# Nanobody variants against a Myxococcus immunity protein

The target is an Immunity protein 30 domain-containing protein from Myxococcus.

Target sequence: MELRRELEFYSKLSTPSDVEAFSRVLGRMASSKDRKYIPVMLSYLDDNTEHGDLMKEIIGMSESFGADDYVSTVVDMTGTLQDRAWDWLEIIHYRIFNSDELTTVYKDALAGHAEEAAVRGYLKEFLNGNPEKREHVEFVLAD

Starting nanobody, numbered sequentially rather than by an antibody scheme: DVQLVESGGGLVQPGGSLRLSCAASESIFGFLTKAWYRQGPGEQRELVAVIKGGHKLEYADSVKGRFTISRDNAKNMVYLLMSNLRPEDTAVYYCNRNGKEPWGQGTQVTVSS

In silico complex, binder last:
Amino acid sequence: MELRRELEFYSKLSTPSDVEAFSRVLGRMASSKDRKYIPVMLSYLDDNTEHGDLMKEIIGMSESFGADDYVSTVVDMTGTLQDRAWDWLEIIHYRIFNSDELTTVYKDALAGHAEEAAVRGYLKEFLNGNPEKREHVEFVLAD
Amino acid sequence: DVQLVESGGGLVQPGGSLRLSCAASESIFGFLTKAWYRQGPGEQRELVAVIKGGHKLEYADSVKGRFTISRDNAKNMVYLLMSNLRPEDTAVYYCNRNGKEPWGQGTQVTVSS
Repeated sequence: MELRRELEFYSKLSTPSDVEAFSRVLGRMASSKDRKYIPVMLSYLDDNTEHGDLMKEIIGMSESFGADDYVSTVVDMTGTLQDRAWDWLEIIHYRIFNSDELTTVYKDALAGHAEEAAVRGYLKEFLNGNPEKREHVEFVLAD
Repeated sequence: DVQLVESGGGLVQPGGSLRLSCAASESIFGFLTKAWYRQGPGEQRELVAVIKGGHKLEYADSVKGRFTISRDNAKNMVYLLMSNLRPEDTAVYYCNRNGKEPWGQGTQVTVSS
């Protein structure tokens, strides 16, 4: 069974068994080292979940990929994650902006991106809530 | 297991002020701790203040204009600044994410002349 379809099958998280199975499929996706699974995993982030530990696993497993693969996927998905996963997206960006390397990768991934204007708008809102990250955010926003 | 530790409570006179603090033992869960609840004697626990997505602040009607929730992400701390305190604000105050376990021991606020 394709890992993406298997993850979706358990994604309602209706029972403890579903939660355990979902977590195991996430682990298999991360172990595969196939970058195509990063957007699949991140797509399940949800602010309204009761399963915060699974959200932490999604973030940690996504962070375990190479910096270019991870950060470019975050840039790609920032527009679509804002409404349902604002809190998790904020954590993701805060953790990226703890690293000069990842911040530089972010800037490079954003330049010329199809959704550049939307992501720049997000970063300004992020900065309003996280003023201590001004240096990193302004670096990304500068031309 | 995440441990939530509330502090800053005490005995104050009516009209006084206090700042409550909340720390979590685990940084990601601490970052998500964005609400304050309280429980008065013989009462159920009630939501006092919450930071919702997009930095939207919501307050119980009984505390609007007197209490301010805030978060310092650099220190991974959530605060409740309480001003113009009244005897009916007497309660144990708890920080939390979504109104469910885990709960800390809370911090007692007593407003009395």

All structures and outcomes here are computed predictions, and none has been tested experimentally.

## Leucines in place of Gly53 and Lys100

How does the starting nanobody respond to leucines at these CDR2 and CDR3 positions? Predicted affinity falls sharply, and no reliable binding pose emerges. In the baseline, the best design so far, Gly53 grazes the target's Trp86 and Lys100 forms a salt bridge with its Glu50. Leucine adds bulk at one site and removes the charge at the other, and either could be responsible.

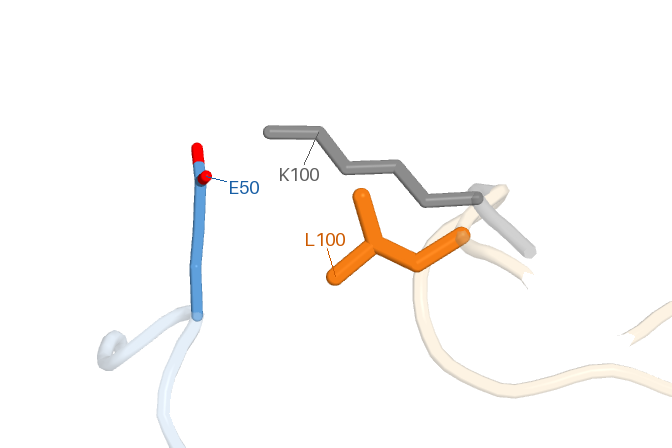
Leucine in place of Lys100, overlaid on the baseline pose near Glu50, with the old side chain gray, the new one orange and target residues blue. Only one of the repeated predictions is pictured each time, with dashes for its possible hydrogen bonds; the text counts only contacts that most of the models share.

## Glutamine in place of His55

Does it matter which polar residue occupies this CDR2 position? With glutamine, predicted affinity is about the same, so the baseline stays. Both side chains rest against the target's Gly129, suggesting that this contact does not need a ring.

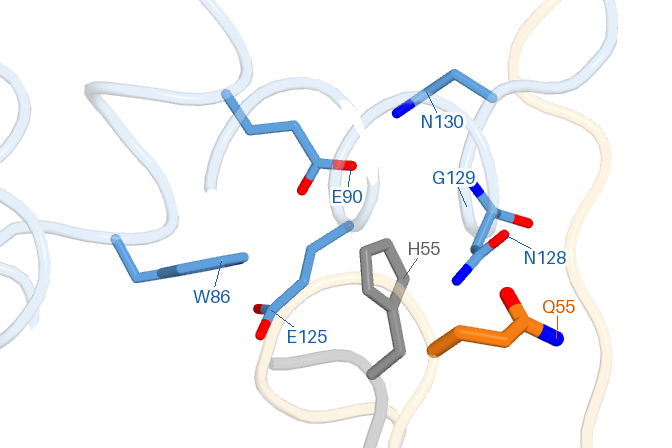
Glutamine in place of His55, with target residues including Asn128, Gly129 and Asn130.

## Glutamine, tryptophan and leucine in place of Glu26, Gly53 and Arg97

What follows from a mutation in each CDR? The variant comes out far behind in the prediction, with no dependable pose. Glutamine gives up Glu26's salt bridge to the target's Lys56, and leucine cannot reproduce Arg97's hydrogen bond to the backbone of target Thr49. Tryptophan may also crowd the target's Trp86, but these effects cannot be separated.

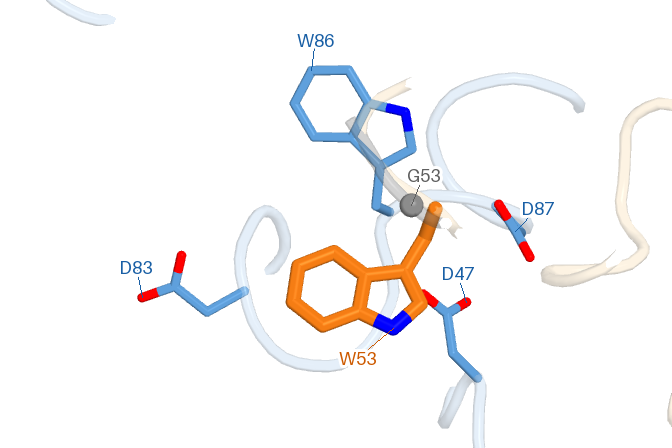
Tryptophan in place of Gly53, overlaid on the baseline pose near Asp47, Asp83, Trp86 and Asp87.

## Histidine, leucine and glycine in place of Glu26, Phe29 and Leu32

How do these CDR1 mutations fare together? Predicted affinity is lower, and the pose is uncertain. Baseline Glu26 and Phe29 both engage the target's Lys56, while Leu32 lies against its Trp88 and Ile91. Glycine leaves no side chain to cover that hydrophobic surface, a plausible cost alongside the lost charge and aromatic ring.

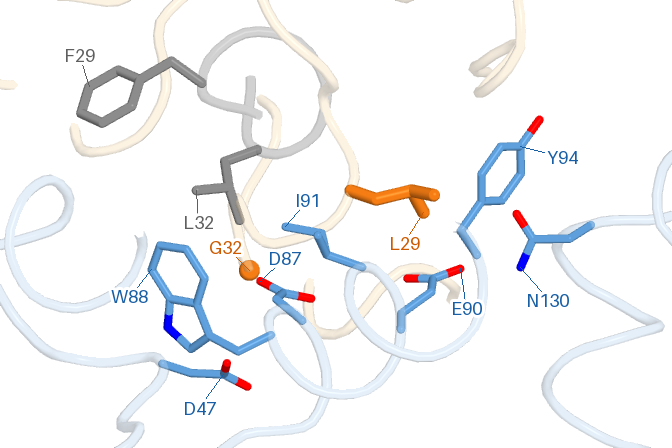
Leucine and glycine in place of Phe29 and Leu32, overlaid on the baseline pose near Trp88, Ile91 and Tyr94.

## Leucine, glutamine and histidine in place of Ile28, Leu32 and Gly54

What happens with two mutations in CDR1 and one in CDR2? The modelled interface deteriorates badly, leaving no trustworthy pose. Baseline Ile28 touches the target's Lys56 and Ile91, and Gly54 just brushes its Trp86. Glutamine at 32 would put a polar amide against the target's Trp88 and Ile91, though the reshaped residue 28 or bulkier residue 54 may matter as much.

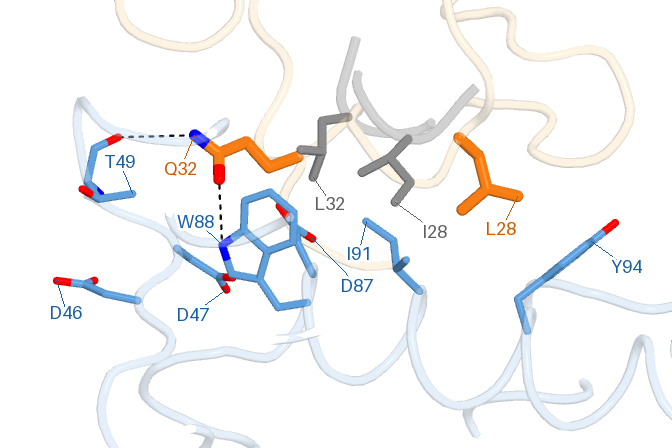
Glutamine and leucine in place of Leu32 and Ile28, with target residues including Trp88, Ile91 and Tyr94.

## Phenylalanine and methionine in place of Ile28 and Phe31

What if CDR1 gains a ring at 28 and loses one at 31? Predicted affinity rises, and this variant becomes the baseline. Phe28 keeps isoleucine's contacts and also reaches the target's Ile59, Trp88 and Arg95. Flexible Met31 retains the target's Ile91 and Tyr94 and adds Glu90. Fuller coverage of these helices probably helps, although neither mutation is tested alone.

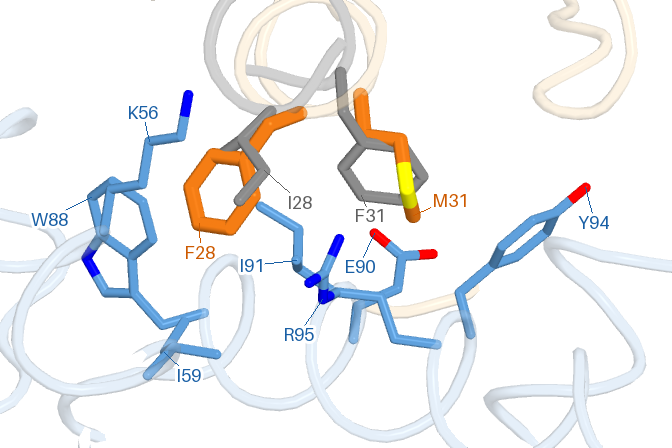
Phenylalanine and methionine in place of Ile28 and Phe31, with Lys56, Ile59, Trp88, Glu90, Ile91, Tyr94 and Arg95.

## Tyrosine and glutamine in place of Phe28 and His55

What does a hydroxyl on the new ring do when paired with glutamine at 55? The variant comes out ahead in the prediction, and both mutations carry forward. Tyr28 shifts to lie against the target's Tyr94, Arg95 and Asn98, hydrogen bonding to the last. The nanobody's Phe29 picks up the vacated Ile91, and its Arg97 gains a salt bridge to target Asp87. Gln55 touches target Gly129, where histidine touched Asn128. Glutamine's earlier neutrality points toward tyrosine as the cause, but that was on a different baseline.

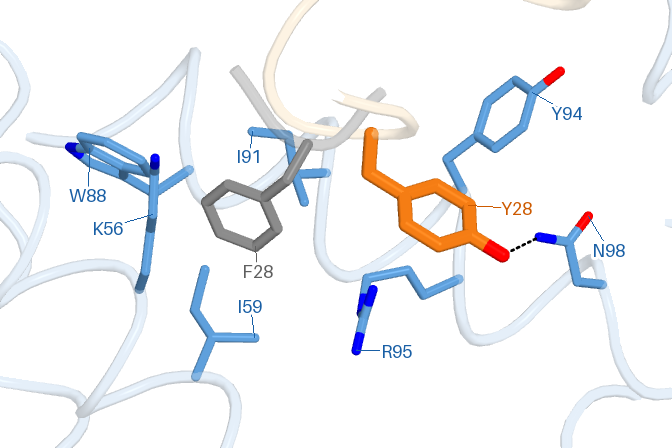
Tyrosine in place of Phe28, with target residues including Ile91, Tyr94, Arg95 and Asn98.

## Valine and histidine in place of Tyr28 and Lys100

How do smaller side chains fare at these positions? Predicted affinity is essentially unchanged, and the baseline stands. Val28 loses the hydrogen bond but makes nonpolar contact with the target's Ile91, Tyr94 and Arg95. His100 touches target Glu50 without a salt bridge, and the nanobody's Glu26 and Arg97 lose their bridges too. These polar pairings may be individually dispensable, or their loss may be offset.

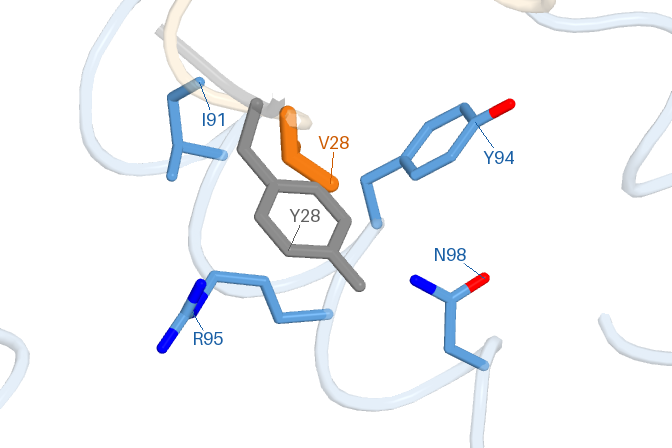
Valine in place of Tyr28, with Ile91, Tyr94, Arg95 and Asn98.

## Leucine in place of Gly53

What does this mutation do alone? Predicted affinity is much lower. The backbone of Gly53 hydrogen bonds to the target's Trp86, whereas leucine only leans against it. Over in CDR1, Tyr28 loses its bond to target Asn98 and Phe29 leaves target Trp88. The branched side chain seems to disturb how the whole nanobody sits, which could also account for the first variant's result.

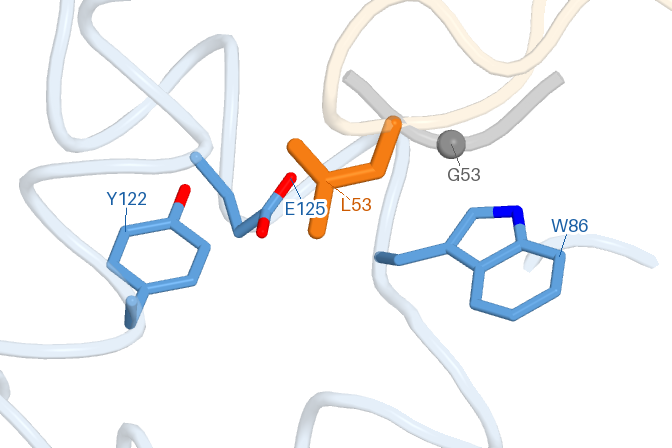
Leucine in place of Gly53, with Trp86, Tyr122 and Glu125.

## Phenylalanine, leucine and proline in place of Tyr28, Lys34 and Arg97

What comes of making these three positions nonpolar? The variant falls far behind in the prediction and cannot be placed with confidence. Baseline Lys34 forms salt bridges with the target's Asp87 and Glu90, while Arg97 binds Asp87 and the backbone of Asp47. Phe28 has been accommodated before, so suspicion falls on stripping positive charge from an acidic patch, or on proline constraining CDR3.

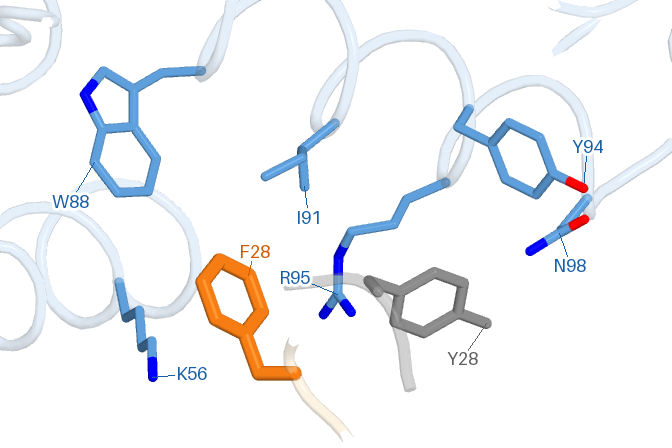
Phenylalanine in place of Tyr28, overlaid on the baseline pose near Trp88, Ile91, Tyr94, Arg95 and Asn98.

## Phenylalanine, isoleucine and asparagine in place of Tyr28, Thr33 and Gly53

How does phenylalanine fare with these partners? The modelled interface improves, and all three mutations enter the baseline. Phe28 returns to the pocket lined by the target's Lys56, Ile59, Trp88, Ile91 and Arg95. Asn53 rests on target Trp86, replacing glycine's backbone hydrogen bond. Residue 33 makes no lasting target contact before or after, so any effect is probably indirect. No single mutation can be credited, and the gain comes despite Glu26 losing its salt bridge to target Lys56.

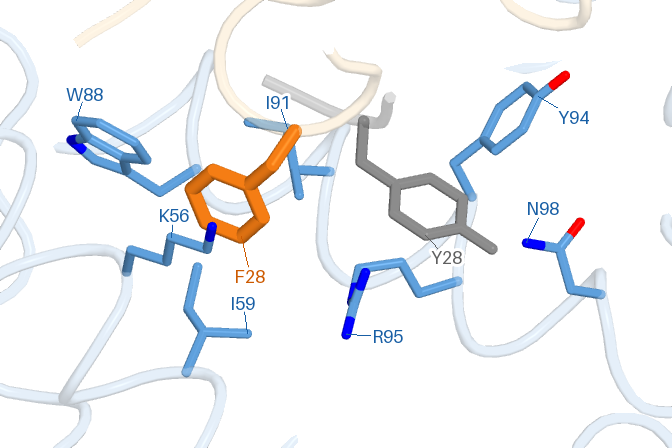
Phenylalanine in place of Tyr28, with target residues including Lys56, Ile59, Trp88, Ile91 and Arg95.

## Lysine in place of Phe28

What does a positive charge do at this CDR1 position? Predicted affinity drops steeply. Lysine loses the ring's pocket contacts and sits close to the target's Arg95, which is also positive. Repulsion and lost hydrophobic burial probably combine, even though the nanobody's Phe29 takes up contact with target Trp88 and Ile91.

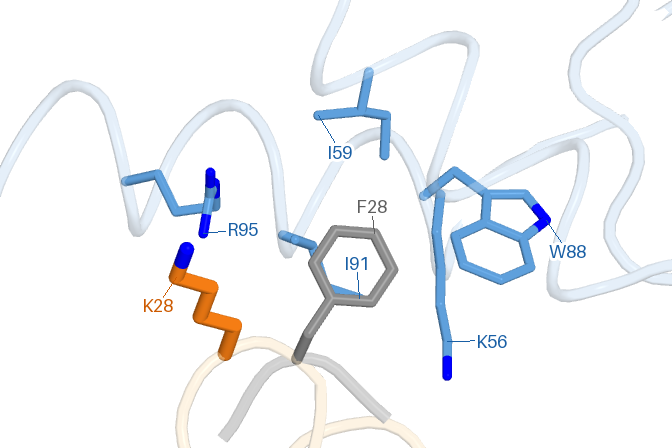
Lysine in place of Phe28, with Lys56, Ile59, Trp88, Ile91 and Arg95.

## Glutamate in place of Gln55

What about a negative charge in CDR2? Predicted affinity is higher, and Glu55 joins the baseline. It keeps glutamine's contacts with the target's Asn128 and Gly129, but lies near the like-charged Glu90. The nanobody's Arg97 also loses a salt bridge to target Asp47. The contacts do not explain this gain.

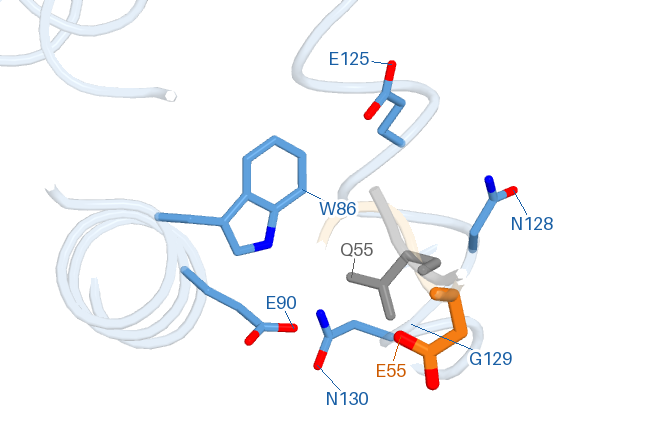
Glutamate in place of Gln55, with target residues including Glu90, Asn128 and Gly129.

## Leucine in place of Asn53

Is leucine interchangeable with the similarly sized asparagine? It comes out behind in the prediction. Both touch the target's Trp86, so the contacts alone do not distinguish them. With polar Gln82 and Asp87 nearby on the target, an amide may suit the site better than a branched hydrocarbon.

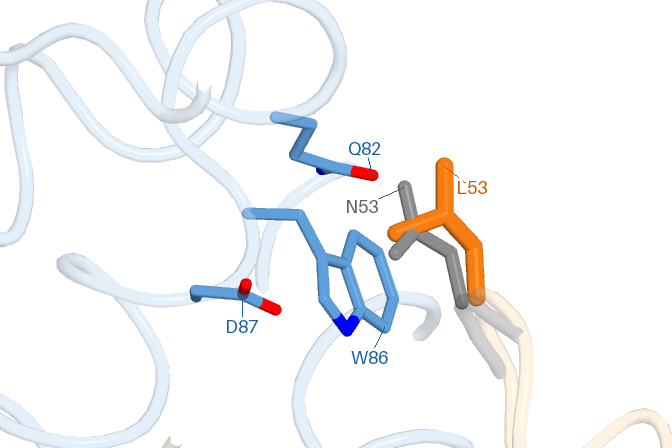
Leucine in place of Asn53, with Gln82, Trp86 and Asp87.

## Isoleucine, glycine and leucine in place of Phe28, Asn53 and Lys100

What if two starting residues return alongside leucine at 100? Predicted affinity falls. Ile28 reaches only the target's Tyr94 and Arg95, and Gly53 scarcely meets its Trp86. Leu100 still touches target Glu50 but lacks lysine's salt bridge and its hydrogen bond to the Thr49 backbone. Each mutation thins the interface, so all may contribute.

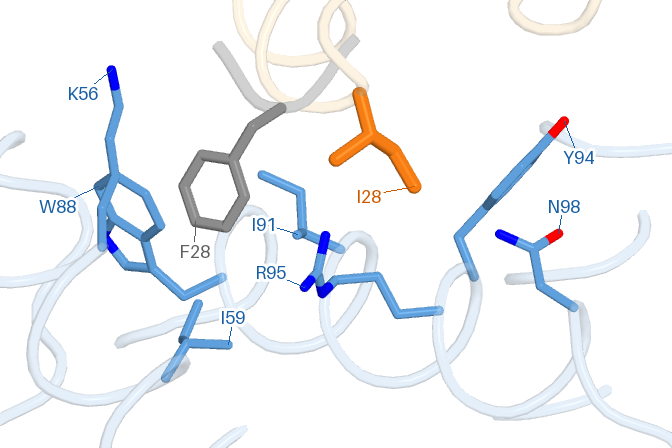
Isoleucine in place of Phe28, with target residues including Trp88, Ile91, Tyr94 and Arg95.

## Valine and methionine in place of Asn53 and Arg97

How does this nonpolar pair in CDR2 and CDR3 compare? The modelled interface deteriorates, and the baseline is retained. Val53 still meets the target's Trp86, but Met97 loses arginine's hydrogen bond to the Asp47 backbone and finds no stable partner. That loss may be the cause, or valine may share leucine's apparent mismatch at 53.

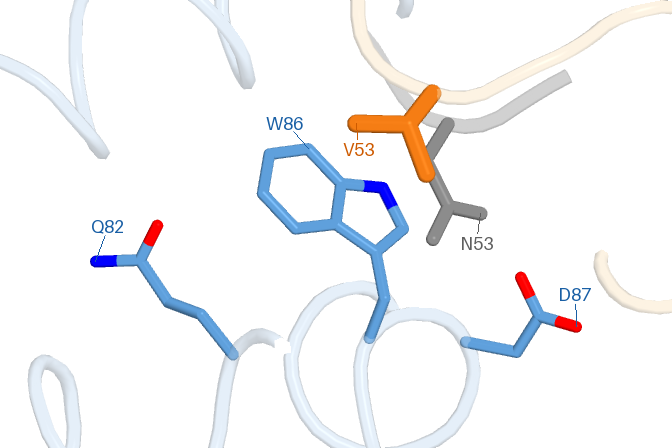
Valine in place of Asn53, with Gln82, Trp86 and Asp87.

## The final design and what the target wants

The best design is the variant that introduced Glu55. It carries Phe28, Met31, Ile33, Asn53 and Glu55, has a confidently modelled interface, and comes out far ahead of the start in the prediction.

Final sequence: DVQLVESGGGLVQPGGSLRLSCAASESFFGMLIKAWYRQGPGEQRELVAVIKNGEKLEYADSVKGRFTISRDNAKNMVYLLMSNLRPEDTAVYYCNRNGKEPWGQGTQVTVSS

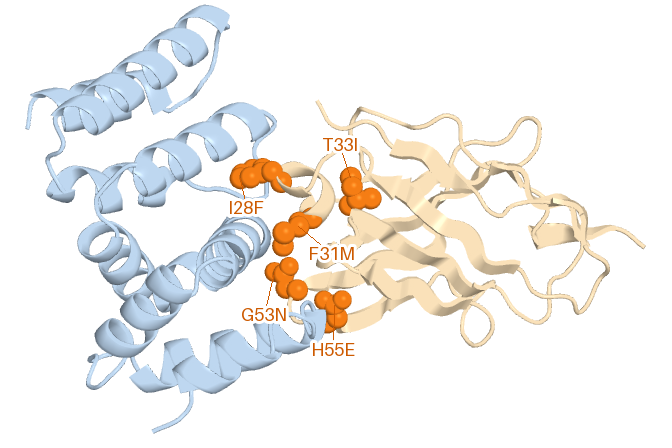
The final complex, with the target pale blue, the nanobody pale orange and side chains that differ from the start as orange spheres.

The predictions favor a hydrophobic CDR1, with residues 28, 29, 31 and 32 covering the helical surface around the target's Lys56, Trp88, Ile91 and Tyr94. Position 28 suits an aromatic ring, although valine is tolerated in one combination.

Around this core, they favor positive side chains facing acidic ones. The nanobody's Lys34 pairs with target Asp87 and Glu90, framework Arg71 with Glu90, and Lys100 with Glu50, while Arg97 bonds to the Asp47 backbone. Framework Asn73 and Ala74, never varied, hydrogen bond to target Asn130 and Glu132. In CDR2, the predictions prefer asparagine or glycine at 53 and, for unclear reasons, glutamate at 55.

The clearest things to avoid are lysine at 28 and leucine at 53, each of which lowers predicted affinity alone. Losing Leu32, Lys34 or Arg97 also looks unfavorable, though that evidence comes only from variants with several mutations.